# Side-chain replacements in a minibinder against an HPr domain

This site posed a problem of mixed chemistry: exposed methionines and other nonpolar side chains lay beside basic residues and backbone groups that need hydrogen-bond partners. The target was an HPr domain-containing protein from Pseudomonadota, possibly represented by just one domain, and the binder was a 91-residue helical miniprotein. All structures and binding outcomes here were predicted by computation, not measured.

Target sequence: MDKTKQSSTKIIRESVEIANRKGLHARAAAQFVKEASKFKANIHVQCRDRRVPATSIMGLMMLTAGLGTVIQIEATGLEALEAIQSLKNLVLNKFSEE

Starting binder: DSEEEESEEDESDFDKFDRLLNKILEKLFSKKGFDDDDIDDEFNDFIRKLIKKFSSSGGSLSDYKEYFKSFLNKHGLKDLLKELDEEEEEQ

Predicted complex (target, then binder):
């Protein structure tokens, strides 16, 4: 199985539940944007009927993803898998908040 | 199903404000870490109001900049106001 040859069109998707009390508020969204920007990947976040770039603070906050909300992280590109793992960890670590 | 997009508007007011917020938030966090929970909560409420207005009726960028300037001034963050004004002053 050679995954490098599939990177051109493969979308990697993972869901994660918001676990910090304040949810995807301004500080958390800024951390998410900063982390997403580290990777050579096109990253989007979907929640409910909205899909926004992971590099847009207003977009992320538009999701209104509070505690207990499930978001879906989608990534394509050279570092798509690494990006999703890093962003999932950020969410699971509650953006270093309560 | 394959409806022509309205073509690329240069940049919507939403996108312009999003870039502005990105810049401001980066400077806030660079400034020492933003640990004030009260400011964070009020900023979050302010942003949610903006998003709601853009989603339902579309707002004017200049109105939101005024509102944002008022918020920054209230919390003693005038240095960020200066950076916003400098960006406008220089063309």

Initially, the binder's second and third helices surrounded target I57, M58, M61 and M62, while aspartates on the third paired with target K22. Each step altered the template, meaning the best design so far. Residues belong to the binder unless assigned to the target.

## Step 1: D37E

D37E left the modelled interface about as good as before. On the third helix, D37 had formed a salt bridge with target K22. The longer glutamate kept it and also reached target R21, but the extra pairing brought no evident benefit, and the template stayed.

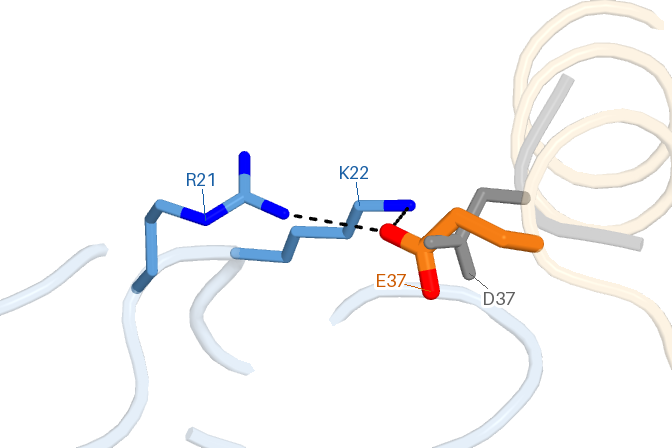
D37E beside target R21 and K22, with the old side chain gray, the new one orange and target residues blue. These views use one predicted model apiece and draw its polar contacts as dashes; the text follows the consensus of the predictions, so the two can differ.

## Step 2: N22H

N22H came out level in the prediction and was not adopted. This second-helix asparagine had hydrogen-bonded to the backbone of target T55 and rested against target I57. Histidine lost the bond but added contact with target V33, possibly an even exchange.

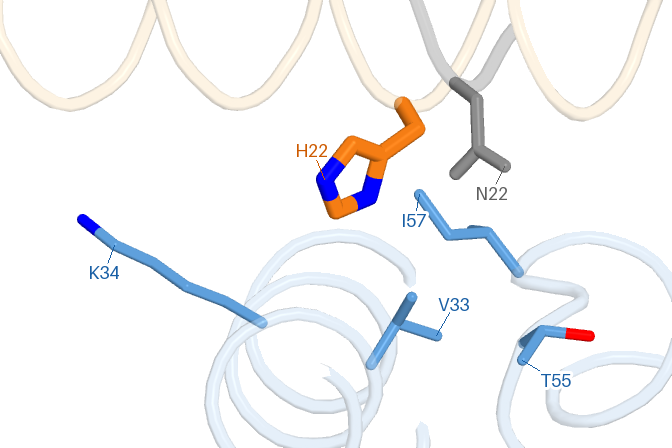
N22H with target V33, K34, T55 and I57.

## Step 3: D1N, S2N and S55L

With D1N, S2N and S55L together, the modelled interface improved, and this became the template. Neither N-terminal position held a steady target contact, before or after. On the third helix, S55 had only grazed target M62, whereas leucine packed against it. R48 also gained packing against target M61, while N22 lost its hydrogen bond. Covering methionine with a nonpolar side chain is a plausible explanation, but leucine was never tested alone.

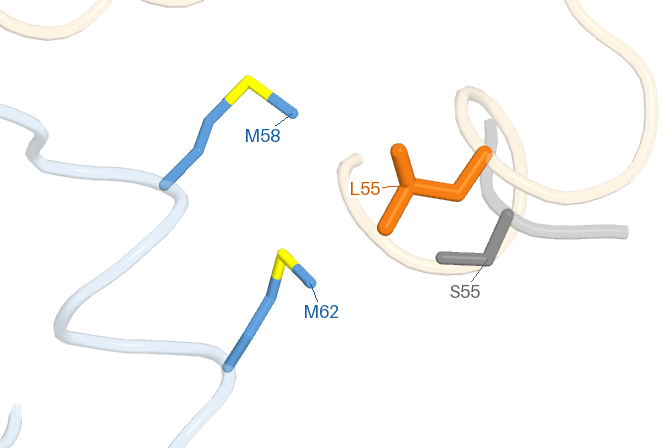
S55L near target M58 and M62, with the old binder superimposed on the new pose.

## Step 4: F14A

F14A made little difference to predicted binding and was set aside. The second-helix phenylalanine had lain against target M58, which alanine scarcely reached. Other side chains around that methionine may have made the ring dispensable.

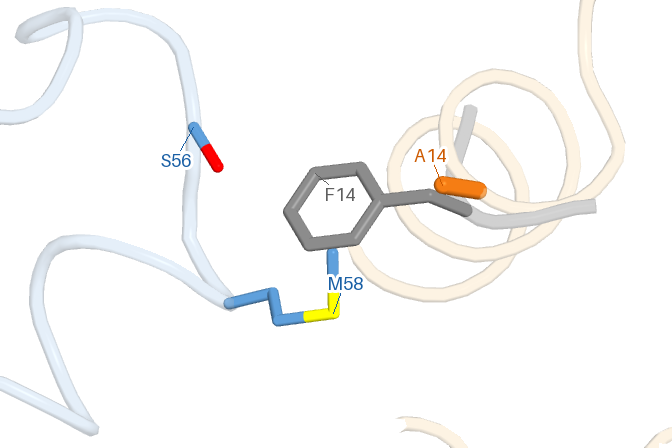
F14A with target S56 and M58.

## Step 5: I51Y

I51Y gave a predicted loss and was dropped. From the third helix, isoleucine had contacted target M58 and M61; tyrosine met target M62 instead, and R48 lost its hold on target M61. The long, polar-tipped ring probably fitted less well between the methionines.

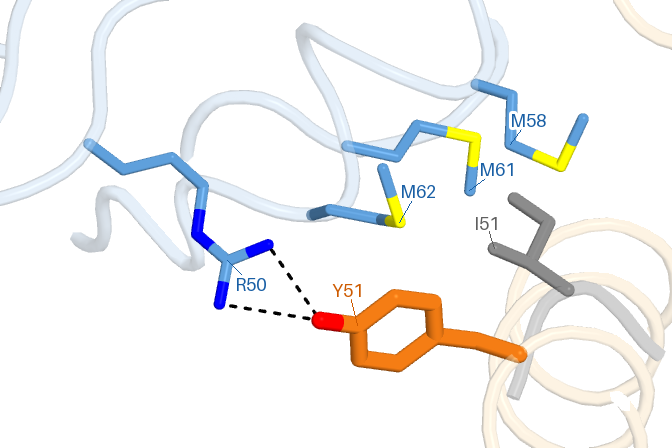
I51Y among target R50, M58, M61 and M62.

## Step 6: D18E

The modelled interface deteriorated sharply with D18E, so the template stood. D18, on the second helix, had hydrogen-bonded to target S56 and to the backbone of target I57 and M58. The variant could not be placed reliably. A short carboxylate suits the exposed backbone NH groups at the start of a helix, and the added methylene probably spoiled that geometry.

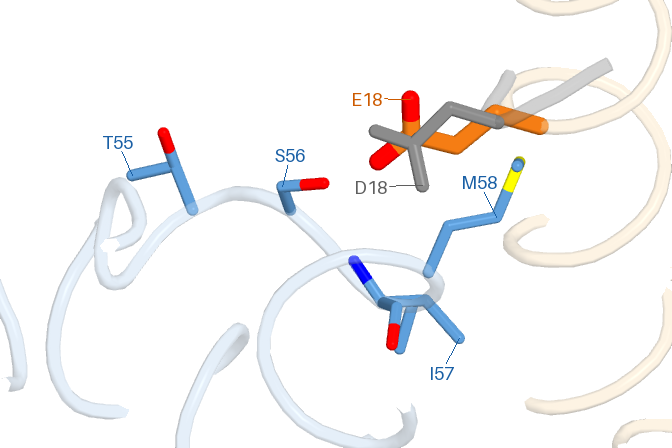
D18E near target T55, S56, I57 and M58, with the variant overlaid on the earlier design's pose.

## Step 7: D18P

D18P came out far behind in the prediction and was discarded. No dependable binding arrangement emerged. Proline cannot reproduce aspartate's side-chain hydrogen bonds, and it may also have distorted the binder's helix.

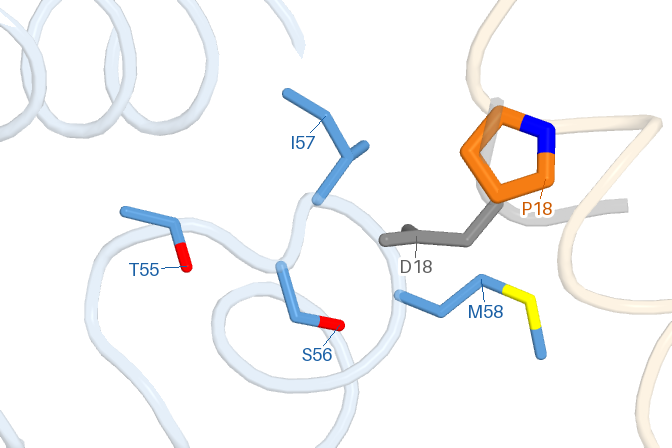
D18P near target T55, S56, I57 and M58, with the variant overlaid on the earlier design's pose.

## Step 8: F43M

Predicted binding held roughly steady with F43M, which was not retained. The third-helix ring had touched target A26, while methionine found no consistent partner. That small nonpolar contact apparently contributed little.

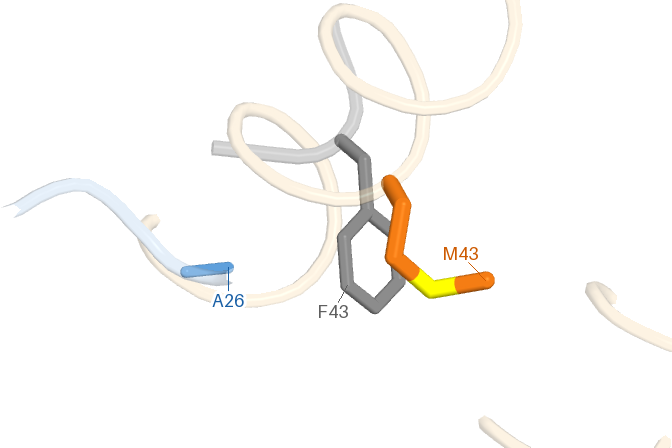
F43M beside target A26.

## Step 9: R48L

R48L produced neither a predicted gain nor a clear loss, leaving the template unchanged. On the third helix, arginine had both packed against target M61 and hydrogen-bonded to its backbone. Leucine preserved only the packing, suggesting that the bond was not essential.

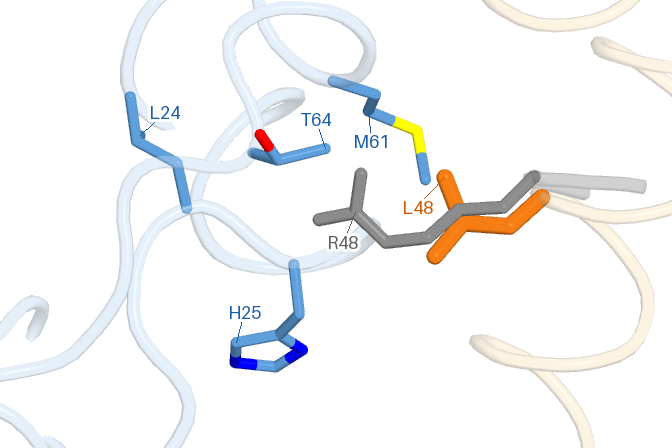
R48L with target L24, H25, M61 and T64.

## Step 10: I47R

I47R caused a large predicted loss and was rejected. This third-helix isoleucine had sat against target M61; with arginine, the binder's placement became uncertain. Forcing a long, charged side chain into nonpolar surroundings was the likely cost.

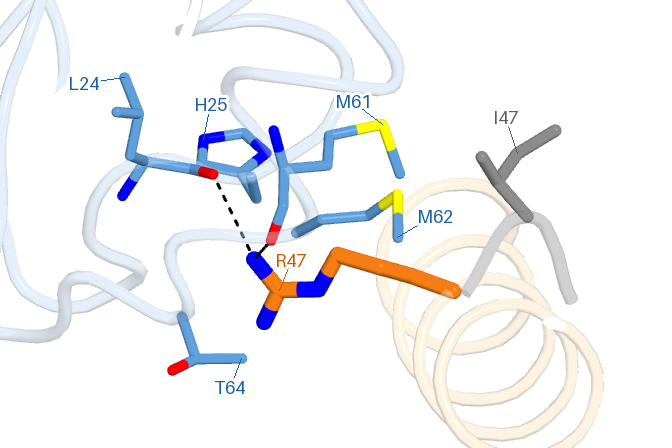
I47R with target L24, H25, M61, M62 and T64.

## Step 11: F29R

The F29R variant was predicted to bind more weakly and went no further. On the second helix, phenylalanine had covered target A26, R27 and A30. Arginine instead lay against target K34, bringing positive charges together, and D40 lost its salt bridge to target K22. Both the lost nonpolar cover and repulsion may have contributed.

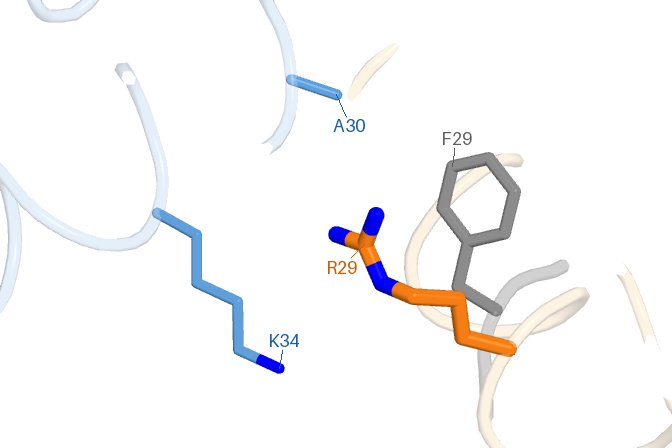
F29R near target A30 and K34, with the old binder superimposed on the new pose.

## Step 12: F14M, F17S and D41W

Combining F14M, F17S and D41W made the modelled interface deteriorate severely, and none was kept. Both second-helix phenylalanines had contacted target M58, and D41, on the third helix, had paired with target K22. The variant had no trustworthy pose. Weakening nonpolar cover and charge pairing together may have been too much, though individual effects could not be separated.

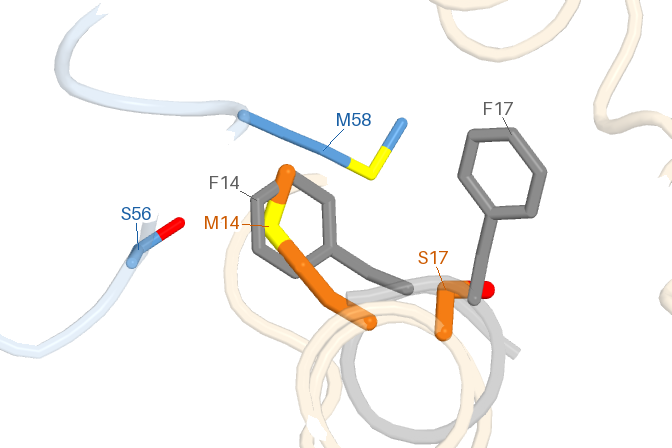
F14M and F17S with target S56 and M58.

## Step 13: D18N, L21W and F29D

D18N, L21W and F29D together came out far behind in the prediction and were abandoned. No convincing complex was modelled. These second-helix replacements removed the charge from the hydrogen-bonding aspartate, enlarged a leucine lying against target I57 and M58, and put an acid where the ring had covered target A26, R27 and A30. Any could have been responsible.

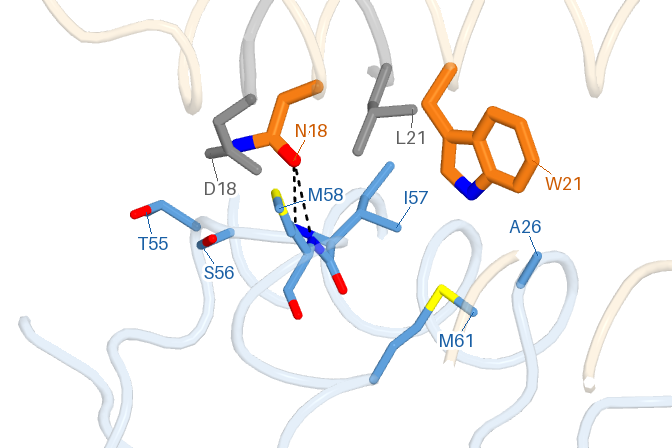
D18N and L21W with target A26, T55, S56, I57, M58 and M61.

## Step 14: L25A

L25A brought a predicted gain and entered the template. The second-helix leucine had packed against target A30 and I57, whereas alanine just brushed target A30. Contacts also disappeared at F17, F29 and R48, so the contacts did not explain the gain. Relief of crowding is one possibility.

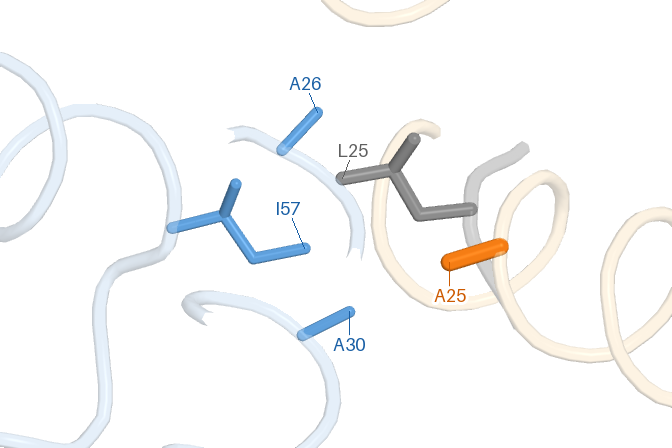
L25A with target A26, A30 and I57.

## Step 15: F17Y, N44Q and F54W

With F17Y, N44Q and F54W, the binder was predicted to bind more weakly, so the template remained. F17 had skimmed target M58 and F54, on the third helix, had packed against it; neither larger ring kept a steady contact. Glutamine at third-helix position 44 touched target H25 and A26 but lost asparagine's hydrogen bond to the backbone of target A26. Either kind of loss could have mattered.

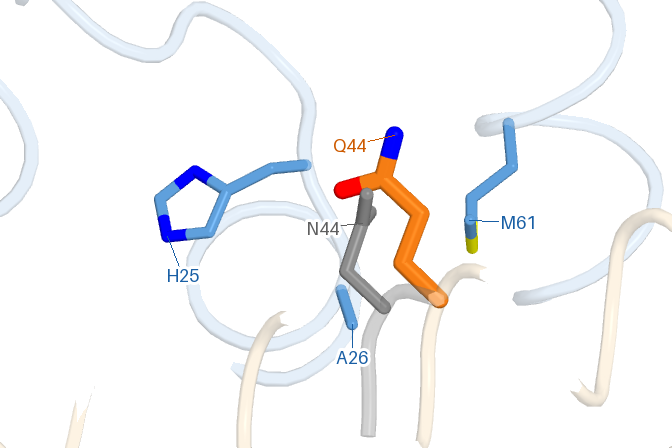
N44Q with target H25, A26 and M61.

## Step 16: N22L

N22L finished about even in the prediction and was not carried forward. In this template, asparagine merely rested against target I57. Leucine added target V33, as histidine had, again suggesting that extra packing here was worth little.

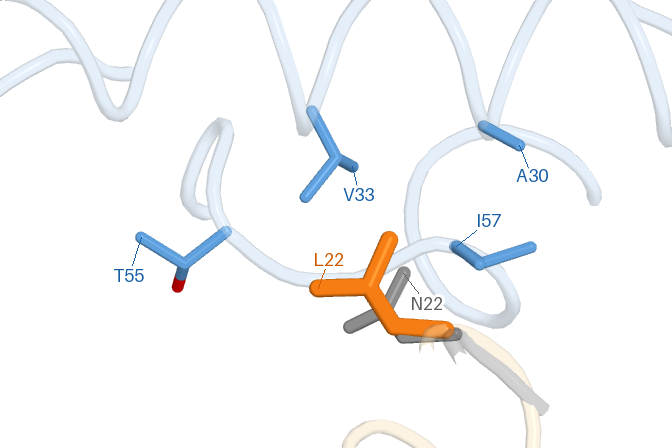
N22L with target A30, V33, T55 and I57.

## Step 17: D36E

D36E left predicted binding essentially unchanged, and the template kept aspartate. This loop residue had lacked a stable partner, while glutamate reached target R27 to form a salt bridge. Exposed ion pairs compete with water, which may explain the lack of benefit.

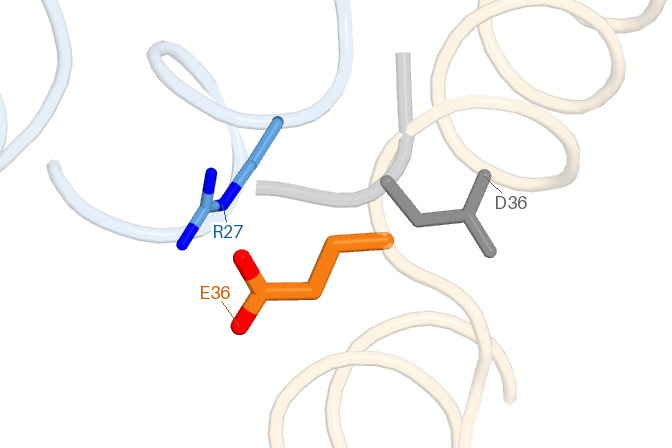
D36E beside target R27.

## Step 18: E3I

The prediction hardly moved with E3I, which was left out. Neither side chain at this first-helix position engaged the target steadily, consistent with a location outside the interface.

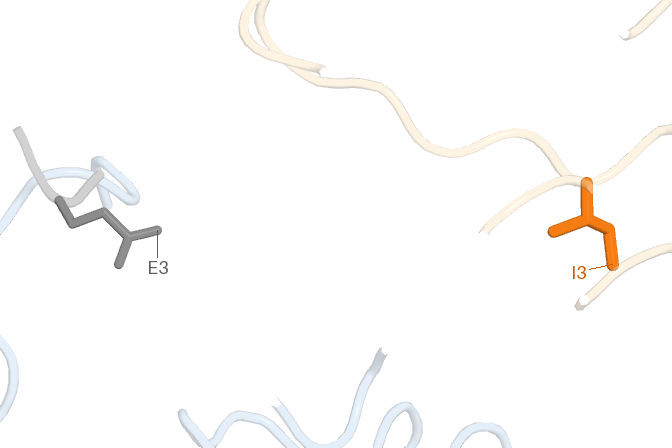
E3I with the old binder superimposed on the new pose and no target residue near enough to draw.

## Step 19: F34W

F34W came out ahead in the prediction and became the template. In the loop between the second and third helices, phenylalanine had only glanced off target R27 and Q31. Tryptophan packed against both and against target A30, and its backbone hydrogen-bonded to target R27. D37 and D40 also gained polar contacts with that arginine, and N22 recovered its bond to target T55. The broader ring probably filled the space better and helped seat its neighbors.

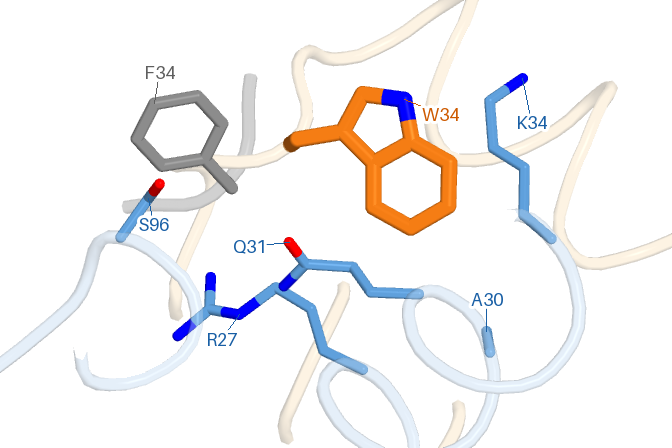
F34W with target R27, A30, Q31, K34 and S96.

## The design with D1N, S2N, L25A, F34W and S55L

The best design overall carried these five replacements. It came out far ahead of the starting binder in the prediction, with a confidently modelled interface.

Final binder: NNEEEESEEDESDFDKFDRLLNKIAEKLFSKKGWDDDDIDDEFNDFIRKLIKKFLSSGGSLSDYKEYFKSFLNKHGLKDLLKELDEEEEEQ

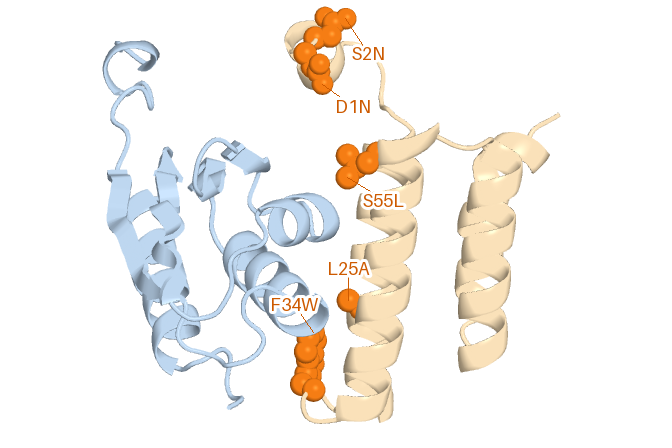
The final complex, with the target pale blue, the binder pale orange and side chains that differ from the start as orange spheres.

## What this target wants from a binder

The predictions favored aspartate at binder position 18, hydrogen-bonding to target S56 and the backbone of target I57 and M58. Around target M58, M61 and M62, they favored nonpolar side chains, particularly I47 and I51, supported by L21, F54 and L55. The evidence for those supporting residues came from contacts and combined replacements.

Near target R27, A30 and Q31, the models preferred rings at F29 and W34, with a small alanine at 25. D37, D40 and D41 complemented target K22 and R27, and N44 bonded to the backbone of target A26, though none was individually shown to be necessary. Positions 14, 22, 43 and 48 tolerated the single replacements tried.

The predictions argued against glutamate or proline at 18, arginine at 29 or 47, and tyrosine at 51. Lengthening the acids at 36 and 37 added salt bridges without a predicted gain, so fit appeared to matter more than simply adding contacts.